Target, a Bacillaceae protein annotated as containing a cytosolic fatty-acid binding protein domain: MTLAETAQILQEIVQFYPGKINLERKTVQAWYRLMKTQNYEDVIDRLDRYAAEYKYAPLVHDLVEKPRPERNKDILEIISLWEANASGGPVQP

Starting antibody Fv: VH: EVQLQESGPSLVKPSQTLSLTCSVTGVRIRYHILNWIRKFPGNKFEYMGYINRNGQIYYNPSLKSRISFTRDTSKNQFYLKLNSVTTEDTATYYCAIQILIIWGAGTTVTVSS VL: DVVMTQSPVSLPVSLGDQASISCRSSQSFPKDLAFLYLHWFLQKPGQSPKLLIYKEDNLDSGVPDRFSGSGSGTDFTFKISRVEAEDLGVYFCFQRLKAPYTFGGGTKLEIK

Folding the sequences together gives this model.
Amino acid sequence: MTLAETAQILQEIVQFYPGKINLERKTVQAWYRLMKTQNYEDVIDRLDRYAAEYKYAPLVHDLVEKPRPERNKDILEIISLWEANASGGPVQP
Amino acid sequence: EVQLQESGPSLVKPSQTLSLTCSVTGVRIRYHILNWIRKFPGNKFEYMGYINRNGQIYYNPSLKSRISFTRDTSKNQFYLKLNSVTTEDTATYYCAIQILIIWGAGTTVTVSS
Amino acid sequence: DVVMTQSPVSLPVSLGDQASISCRSSQSFPKDLAFLYLHWFLQKPGQSPKLLIYKEDNLDSGVPDRFSGSGSGTDFTFKISRVEAEDLGVYFCFQRLKAPYTFGGGTKLEIK
Repeated sequence: MTLAETAQILQEIVQFYPGKINLERKTVQAWYRLMKTQNYEDVIDRLDRYAAEYKYAPLVHDLVEKPRPERNKDILEIISLWEANASGGPVQP
Repeated sequence: EVQLQESGPSLVKPSQTLSLTCSVTGVRIRYHILNWIRKFPGNKFEYMGYINRNGQIYYNPSLKSRISFTRDTSKNQFYLKLNSVTTEDTATYYCAIQILIIWGAGTTVTVSS
Repeated sequence: DVVMTQSPVSLPVSLGDQASISCRSSQSFPKDLAFLYLHWFLQKPGQSPKLLIYKEDNLDSGVPDRFSGSGSGTDFTFKISRVEAEDLGVYFCFQRLKAPYTFGGGTKLEIK
């Protein structure tokens, strides 16, 4: 997305969370460094889903596309599932 | 690449309704603020109003009850109707999105008997 | 309505000159928010208006270094440090601080 689109994202956030985002030029430029590789429409979708769940304003991290290798929580969840299922091993011939 | 194209009649008689279509490619209009602007002879722009992504509409009070906007997100088009036109409505009409970042090419409409 | 008054109406220049275009609003913009609510457009003959982006706002977009904008309150300035042929046309300021949104009357940048 462009710098102008990034500024619009921040203005959309202010509509959900008045007084929680400081709309300064440097803030827009900082968000832009992460938002320039993001798709505007996808970020709007993420913002709408975020605002439906949370009372506090999002950080830029909450609205970027997350890396989705299962290296952190997903690995731990997989390990937990394996541990939960370890007692299910068959003893049947 | 985002493209907007206005279409409609180039000539409308006084008292008739002007109907224009903005066709959009490259983005999905349901996510964007959709704008209509016109430019009169003599380099004078008038902002006509918008439809926001929630479907809420703002009309410039100068156009009052003569104007209506609609959109069709499945066709990726949005529309302008201006009733009871006079020669004062002769202008080049533009559609625009993304807070006026991207404009259509414009369509010149002449209101004349 | 917020009235936007541009000056000059016509600005004849030679290529390579500095150009300065003024826009005054009838109402004050909140401090440090003009970059969100005041915009500049260039319209070349036969073309649609193009939004002008300052170098400070979009250095990575290929915007020419010669364009700059400044101002606060009611007084705003768009500057071109070295006018090139592609800069010729009519410049408009535009406010979206308060509806109805309004444009300035335009400044024609043309060759002497």

The site was largely helical. The heavy chain faced an acidic stretch containing Glu41, Asp45 and Asp48, with Tyr40 and Ile44 alongside, while the light chain covered Leu23, Glu24, Arg25 and Val28. Binder residues carry H: or L: and are numbered sequentially along each chain; target residues have no prefix.

All structures and binding changes here were computed predictions, not measurements. Each step was compared with the parent, the best design up to that point.

## Step 1

As a result of L:D32W, L:L36I and L:R96K, predicted affinity was lost. The new tryptophan lay against Leu23 and Glu24, but position L:36 traded Leu23 for Ala7, and the lysine dropped the arginine's hydrogen bond to Gln11. CDR-H3 also lost contacts with Ala4 and Glu5. The added aromatic surface apparently did not compensate, and the parent stayed.

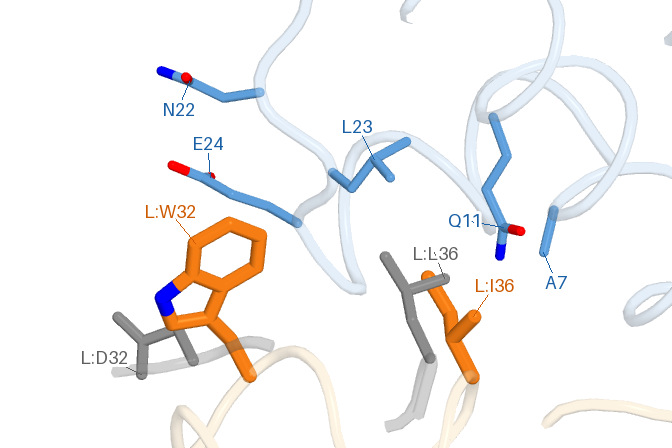
L:L36I and L:D32W near Ala7, Leu23 and Glu24, with old side chains gray, new ones orange and target residues blue. The close-ups each come from a single predicted structure, whose polar contacts are dashed; only those that persist from model to model count as bonds in the text.

## Step 2

If tested, H:Y31R with L:F35Y was expected to come out far behind the parent. H:Tyr31 had rested against Glu41, Ile44 and Asp45 while hydrogen-bonding to Asp45, and L:Phe35 had covered Glu24, Arg25 and Val28. The variant had no reliable pose, so neither swap could be singled out.

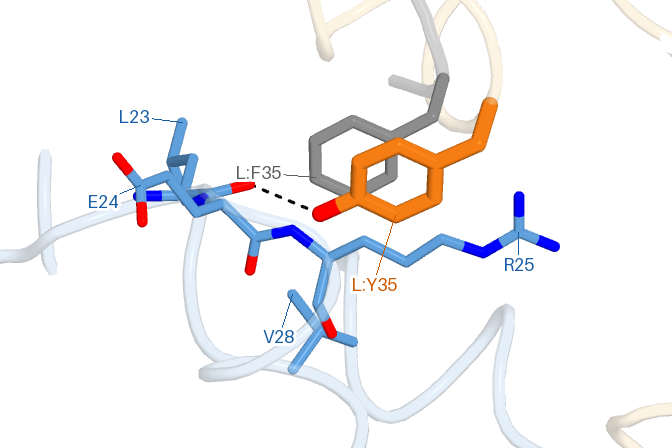
L:F35Y beside Leu23, Glu24, Arg25 and Val28.

## Step 3

For H:I99R with L:D57A, the model expected binding to fall steeply. H:Ile99 had leaned on Gln8, and L:Asp57 had touched Leu3 and formed a salt bridge with Arg25. Alanine cannot supply that charge, a possible cost, but the variant's placement was too uncertain to tell.

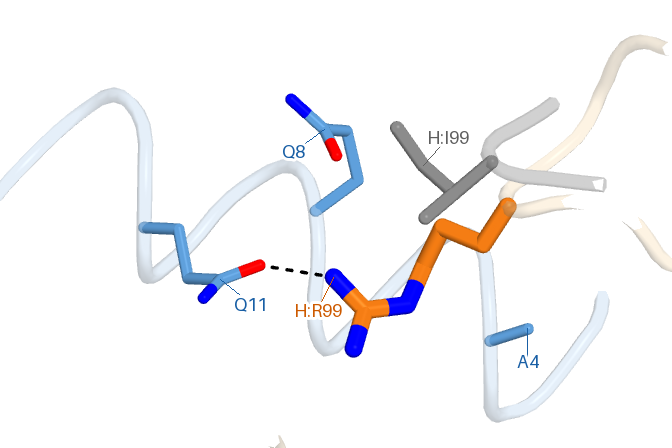
H:I99R near Ala4, Gln8 and Gln11.

## Step 4

After H:H32N, H:R53D and L:F35Y, the binder was predicted to hold on far more loosely. H:His32 had met Tyr40 and hydrogen-bonded to Glu41, and H:Arg53 had paired with Glu12 and Asp48. An aspartate facing those acids would plausibly be repelled, though no dependable pose emerged to confirm it.

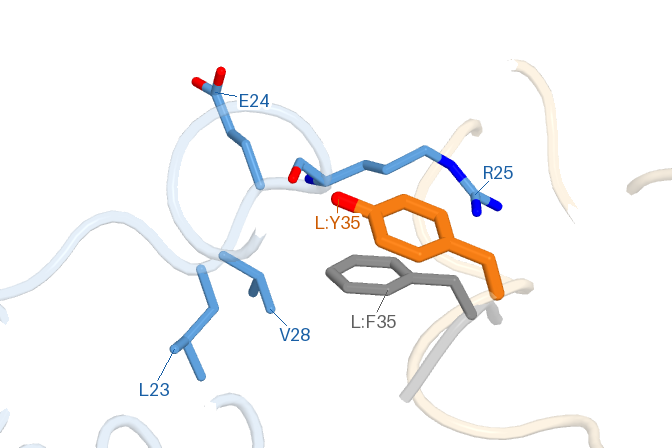
L:F35Y near Leu23, Glu24, Arg25 and Val28, with the variant laid onto the parent's pose.

## Step 5

According to the structural model, H:L100F with L:E56D increased binding. Position H:100 had no stable target contact before or after, and L:56 merely went from grazing Gln29 to grazing Arg25. Elsewhere, contacts with Thr2 and Ala7 appeared, while the hydrogen bond from L:Arg96 to Gln11 vanished. These changes did not clearly explain the gain. Both swaps were carried forward.

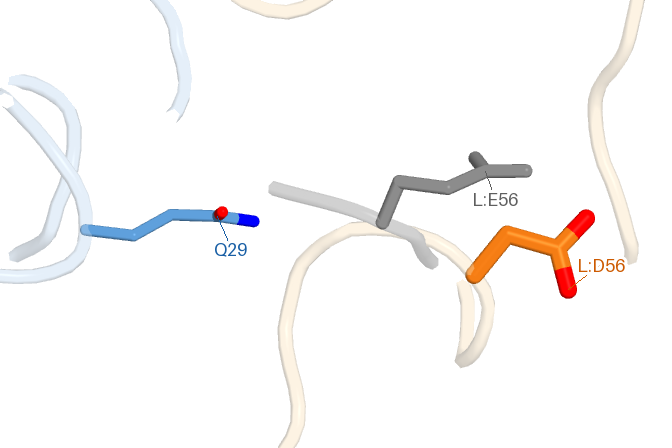
L:E56D near Gln29.

## Step 6

As a result of H:Y31F, H:I33L and L:Y37Q, much predicted affinity was lost. H:Phe31 kept the packing against Glu41, Ile44 and Asp45 but lacked the hydroxyl that had bonded to Asp45. L:Gln37 lost the tyrosine's hydrogen bond to Gln11, and H:Leu33 gave up a faint touch on Gln8. The missing hydrogen bonds were the likeliest cost.

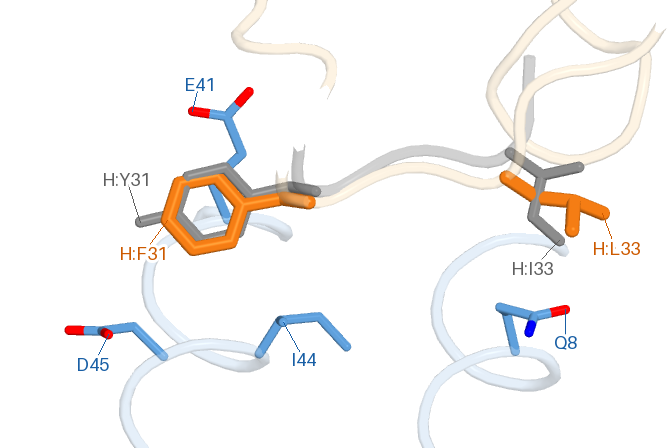
H:Y31F and H:I33L with Gln8, Glu41, Ile44 and Asp45.

## Step 7

If tested, H:H32Y with L:R96T was expected to come out ahead of the parent. Like the histidine, H:Tyr32 lay against Tyr40 and Glu41 and hydrogen-bonded to Glu41; position L:96 had no lasting contact either way. H:Gln98 gained a hydrogen bond to Tyr40 and L:Asp56 a salt bridge to Arg25, although H:Ile99 lost its packing. The larger ring may have settled this region better. The variant became the parent.

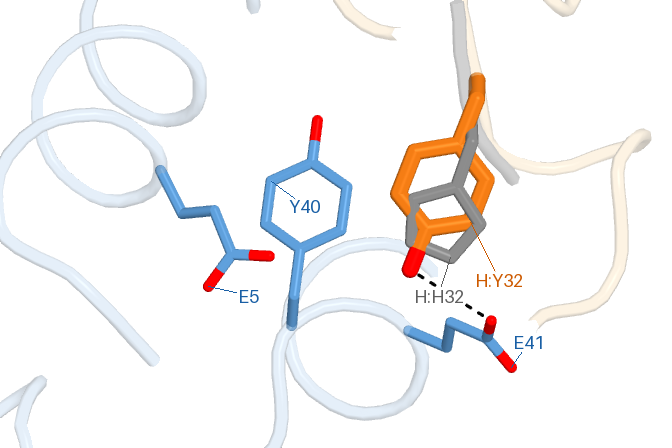
H:H32Y beside Glu5, Tyr40 and Glu41.

## Step 8

For H:Y32F with L:L59D, the model expected binding to fall. H:Phe32 still met Tyr40 and Glu41 but could not hydrogen-bond to the glutamate, and the pose shifted. L:Asp59 only brushed Leu3, where the leucine had made no stable contact. This suggested that H:32 needed a hydrogen-bond donor as well as a ring.

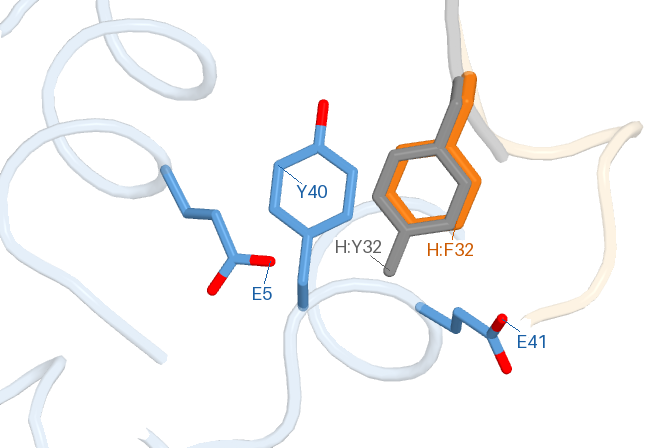
H:Y32F near Glu5, Tyr40 and Glu41, with the old binder laid onto the new pose.

## Step 9

After H:I33L and L:D56S, the binder was predicted to hold on about as tightly as the parent, which was retained. The faint Gln8 contact and the salt bridge from L:56 to Arg25 both disappeared, so neither seemed essential. That also pointed to the tyrosine swaps as the main cost in step 6.

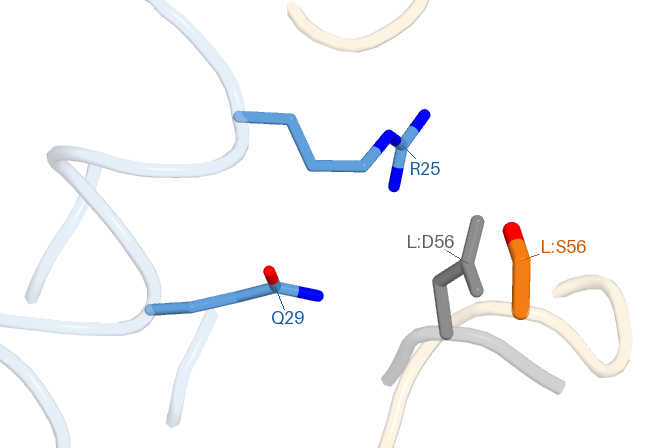
L:D56S near Arg25 and Gln29.

## Step 10

According to the structural model, H:Y31Q, H:I101V and L:F35I sharply decreased binding. The swaps removed the rings lying against Ile44 and Val28 and shortened the side chain touching Ala4. Reduced packing by both chains was a plausible cause, but the variant could not be placed with confidence.

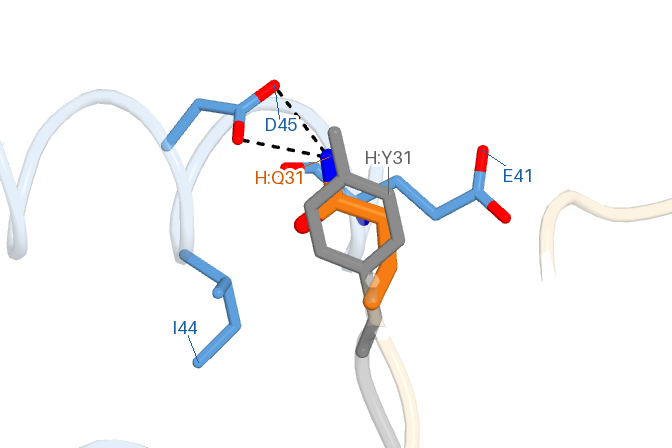
H:Y31Q beside Glu41, Ile44 and Asp45.

## Step 11

As a result of H:Y31M and L:L59M, predicted affinity dropped heavily. H:Met31 still reached Glu41 and Ile44 but lost both the packing and the hydrogen bond at Asp45, even as H:Arg28 picked up a salt bridge to that residue. Since L:59 had no stable contact before or after, losing the tyrosine was the probable cause.

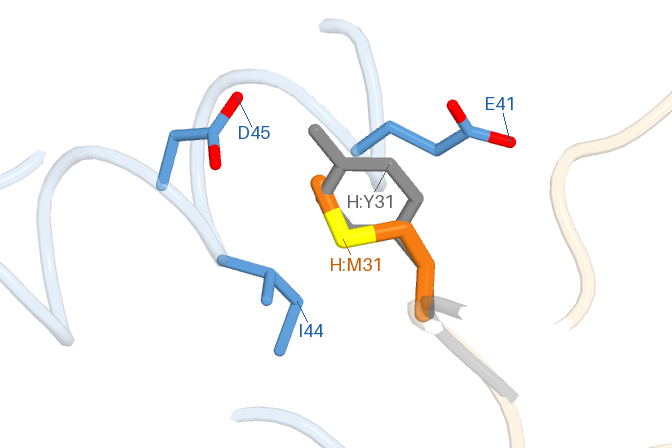
H:Y31M beside Glu41, Ile44 and Asp45.

## Step 12

If tested, L:F35I with L:L36I was expected to finish far behind the parent. L:Ile35 kept Arg25 but exchanged Glu24 and Val28 for Leu3, while L:Ile36 left Leu23 for Ala7 and Val28. H:Ile99 gained packing, and H:Gln98 lost its bond to Tyr40. These beta-branched side chains apparently fitted the Leu23 to Val28 surface poorly, despite finding new neighbours.

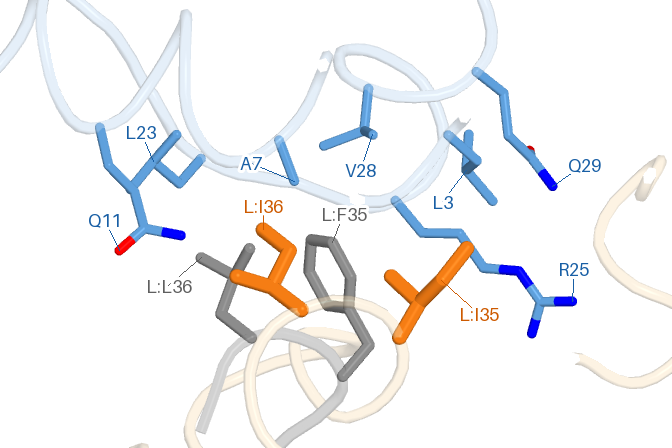
L:F35I and L:L36I among Leu3, Ala7, Leu23, Arg25 and Val28.

## Step 13

For H:Y32H, H:Q98N and L:D56E, the model expected binding to decline. H:His32 kept the hydrogen bond to Glu41 but no longer packed against it, and the shorter H:Asn98 lost Tyr40 altogether. L:Glu56 gave up the Arg25 salt bridge, which had seemed dispensable in step 9. The thinner hold on Tyr40 and Glu41 was therefore the likelier explanation.

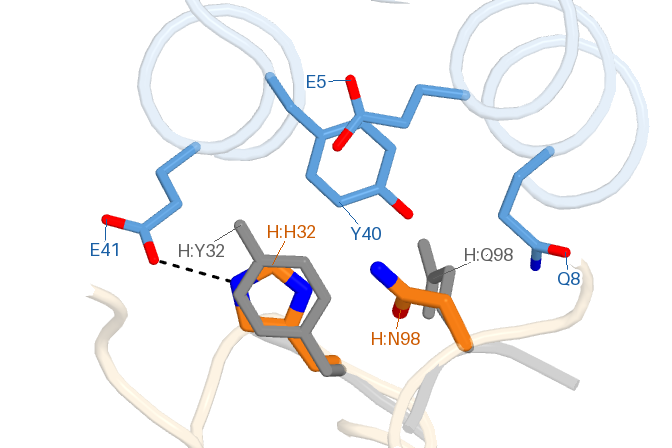
H:Y32H and H:Q98N near Gln8, Tyr40 and Glu41.

## Step 14

After H:Y31R, L:D57W and L:D60L, the binder was predicted to grip far more loosely, and its pose was unreliable. L:Asp57 had touched Leu3, and L:Asp60 had only grazed the target's Tyr32. Arginine at H:31 might seem suited to the nearby acids, but as in step 2, it probably could not replace the tyrosine's flat ring.

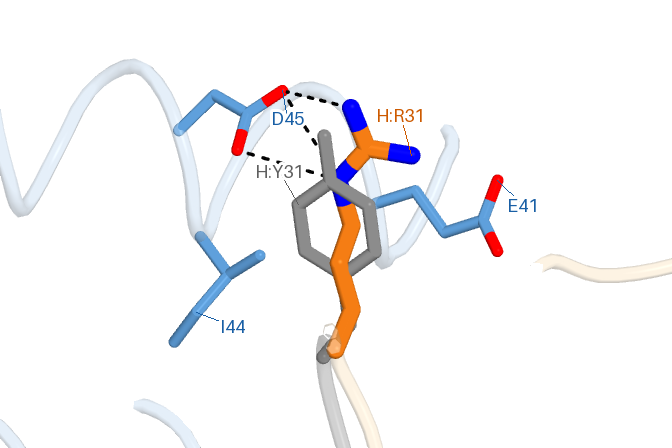
H:Y31R beside Glu41, Ile44 and Asp45.

## Step 15

According to the structural model, H:Y31T, H:Y32N and L:D56G greatly decreased binding. No trustworthy pose remained. Threonine and asparagine can donate hydrogen bonds, but presumably lacked the reach and surface with which the tyrosines had covered Tyr40, Glu41, Ile44 and Asp45. Glycine also removed the acid that had paired with Arg25.

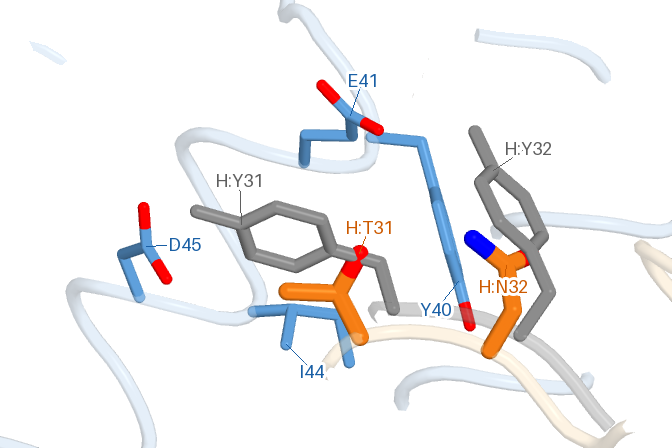
H:Y31T and H:Y32N near Tyr40, Glu41, Ile44 and Asp45.

## Step 16

As a result of H:Y31N, H:R53G and L:L33P, a great deal of predicted affinity was lost. The swaps removed the ring against Ile44, the charge paired with Glu12 and Asp48, and the leucine touching Leu23. Proline may also have distorted CDR-L1. With the pose uncertain, these effects could not be separated.

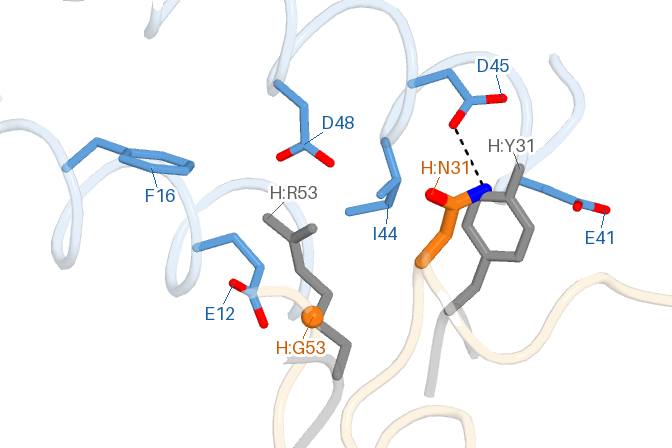
H:Y31N and H:R53G near Glu12, Ile44, Asp45 and Asp48.

## Step 17

If tested, H:N54F, L:F35W and L:D56E were together expected to come out ahead of the parent. H:Phe54 lay against Phe16, where the asparagine had made no stable contact. L:Trp35 covered Glu24, Arg25 and Val28 with a broader ring, and L:Leu36 gained Gln11. L:Glu56 only skimmed Arg25, losing the salt bridge. The added aromatic packing probably drove the gain, though neither ring was tried alone. All three swaps were kept.

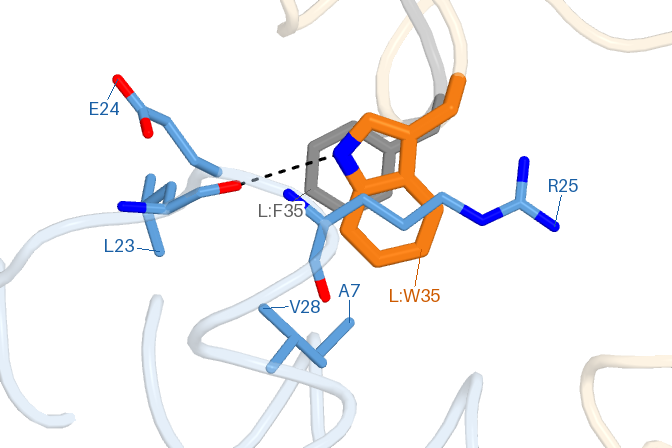
L:F35W beside Leu23, Glu24, Arg25 and Val28.

## The resulting design

The best design overall came from step 17: VH: EVQLQESGPSLVKPSQTLSLTCSVTGVRIRYYILNWIRKFPGNKFEYMGYINRFGQIYYNPSLKSRISFTRDTSKNQFYLKLNSVTTEDTATYYCAIQIFIIWGAGTTVTVSS VL: DVVMTQSPVSLPVSLGDQASISCRSSQSFPKDLAWLYLHWFLQKPGQSPKLLIYKEDNLDSGVPDRFSGSGSGTDFTFKISRVEAEDLGVYFCFQTLKAPYTFGGGTKLEIK

It carried H:H32Y, H:N54F, H:L100F, L:F35W and L:R96T, with L:56 back at its original glutamate. Its predicted binding was far better than the start's, and its interface was modelled with confidence.

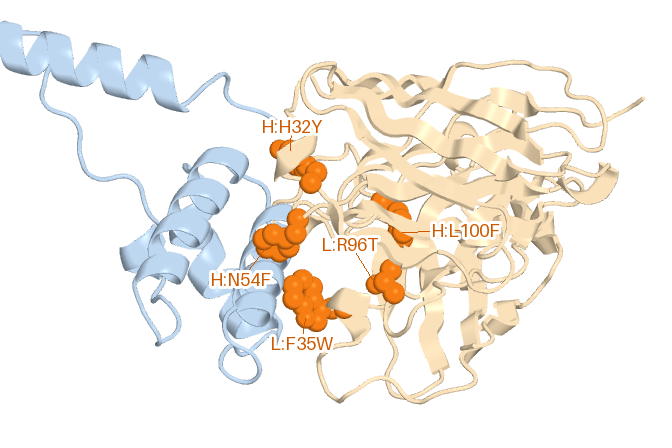
The whole final complex, with the target pale blue, the binder pale orange and side chains that differ from the start as orange spheres.

## What the target wanted

On the heavy chain, the predictions favored tyrosines at H:31 and H:32, combining ring packing with hydrogen bonds to Asp45 and Glu41. Every variant replacing H:Tyr31 fared far worse, though each carried other swaps. Positive charge complemented the surrounding acids: H:Arg28 paired with Glu41, H:Arg30 with Asp45, and H:Arg53 with Glu12 and Asp48. An aromatic at H:54 reached Phe16.

On the light chain, they favored tryptophan or phenylalanine at L:35 over Val28, leucines at L:33 and L:36 against Leu23, and aspartate at L:57 opposite Arg25. Position L:56 appeared tolerant. L:Asp32 remained close to the like-charged Glu24, a possible liability.

The predictions argued against stripping the hydroxyl or ring from the CDR-H1 tyrosines, removing the charge of H:Arg53, and placing isoleucine at L:35 or L:36. Tyrosine at L:35 also appeared only in poor variants, though always alongside other disruptive swaps.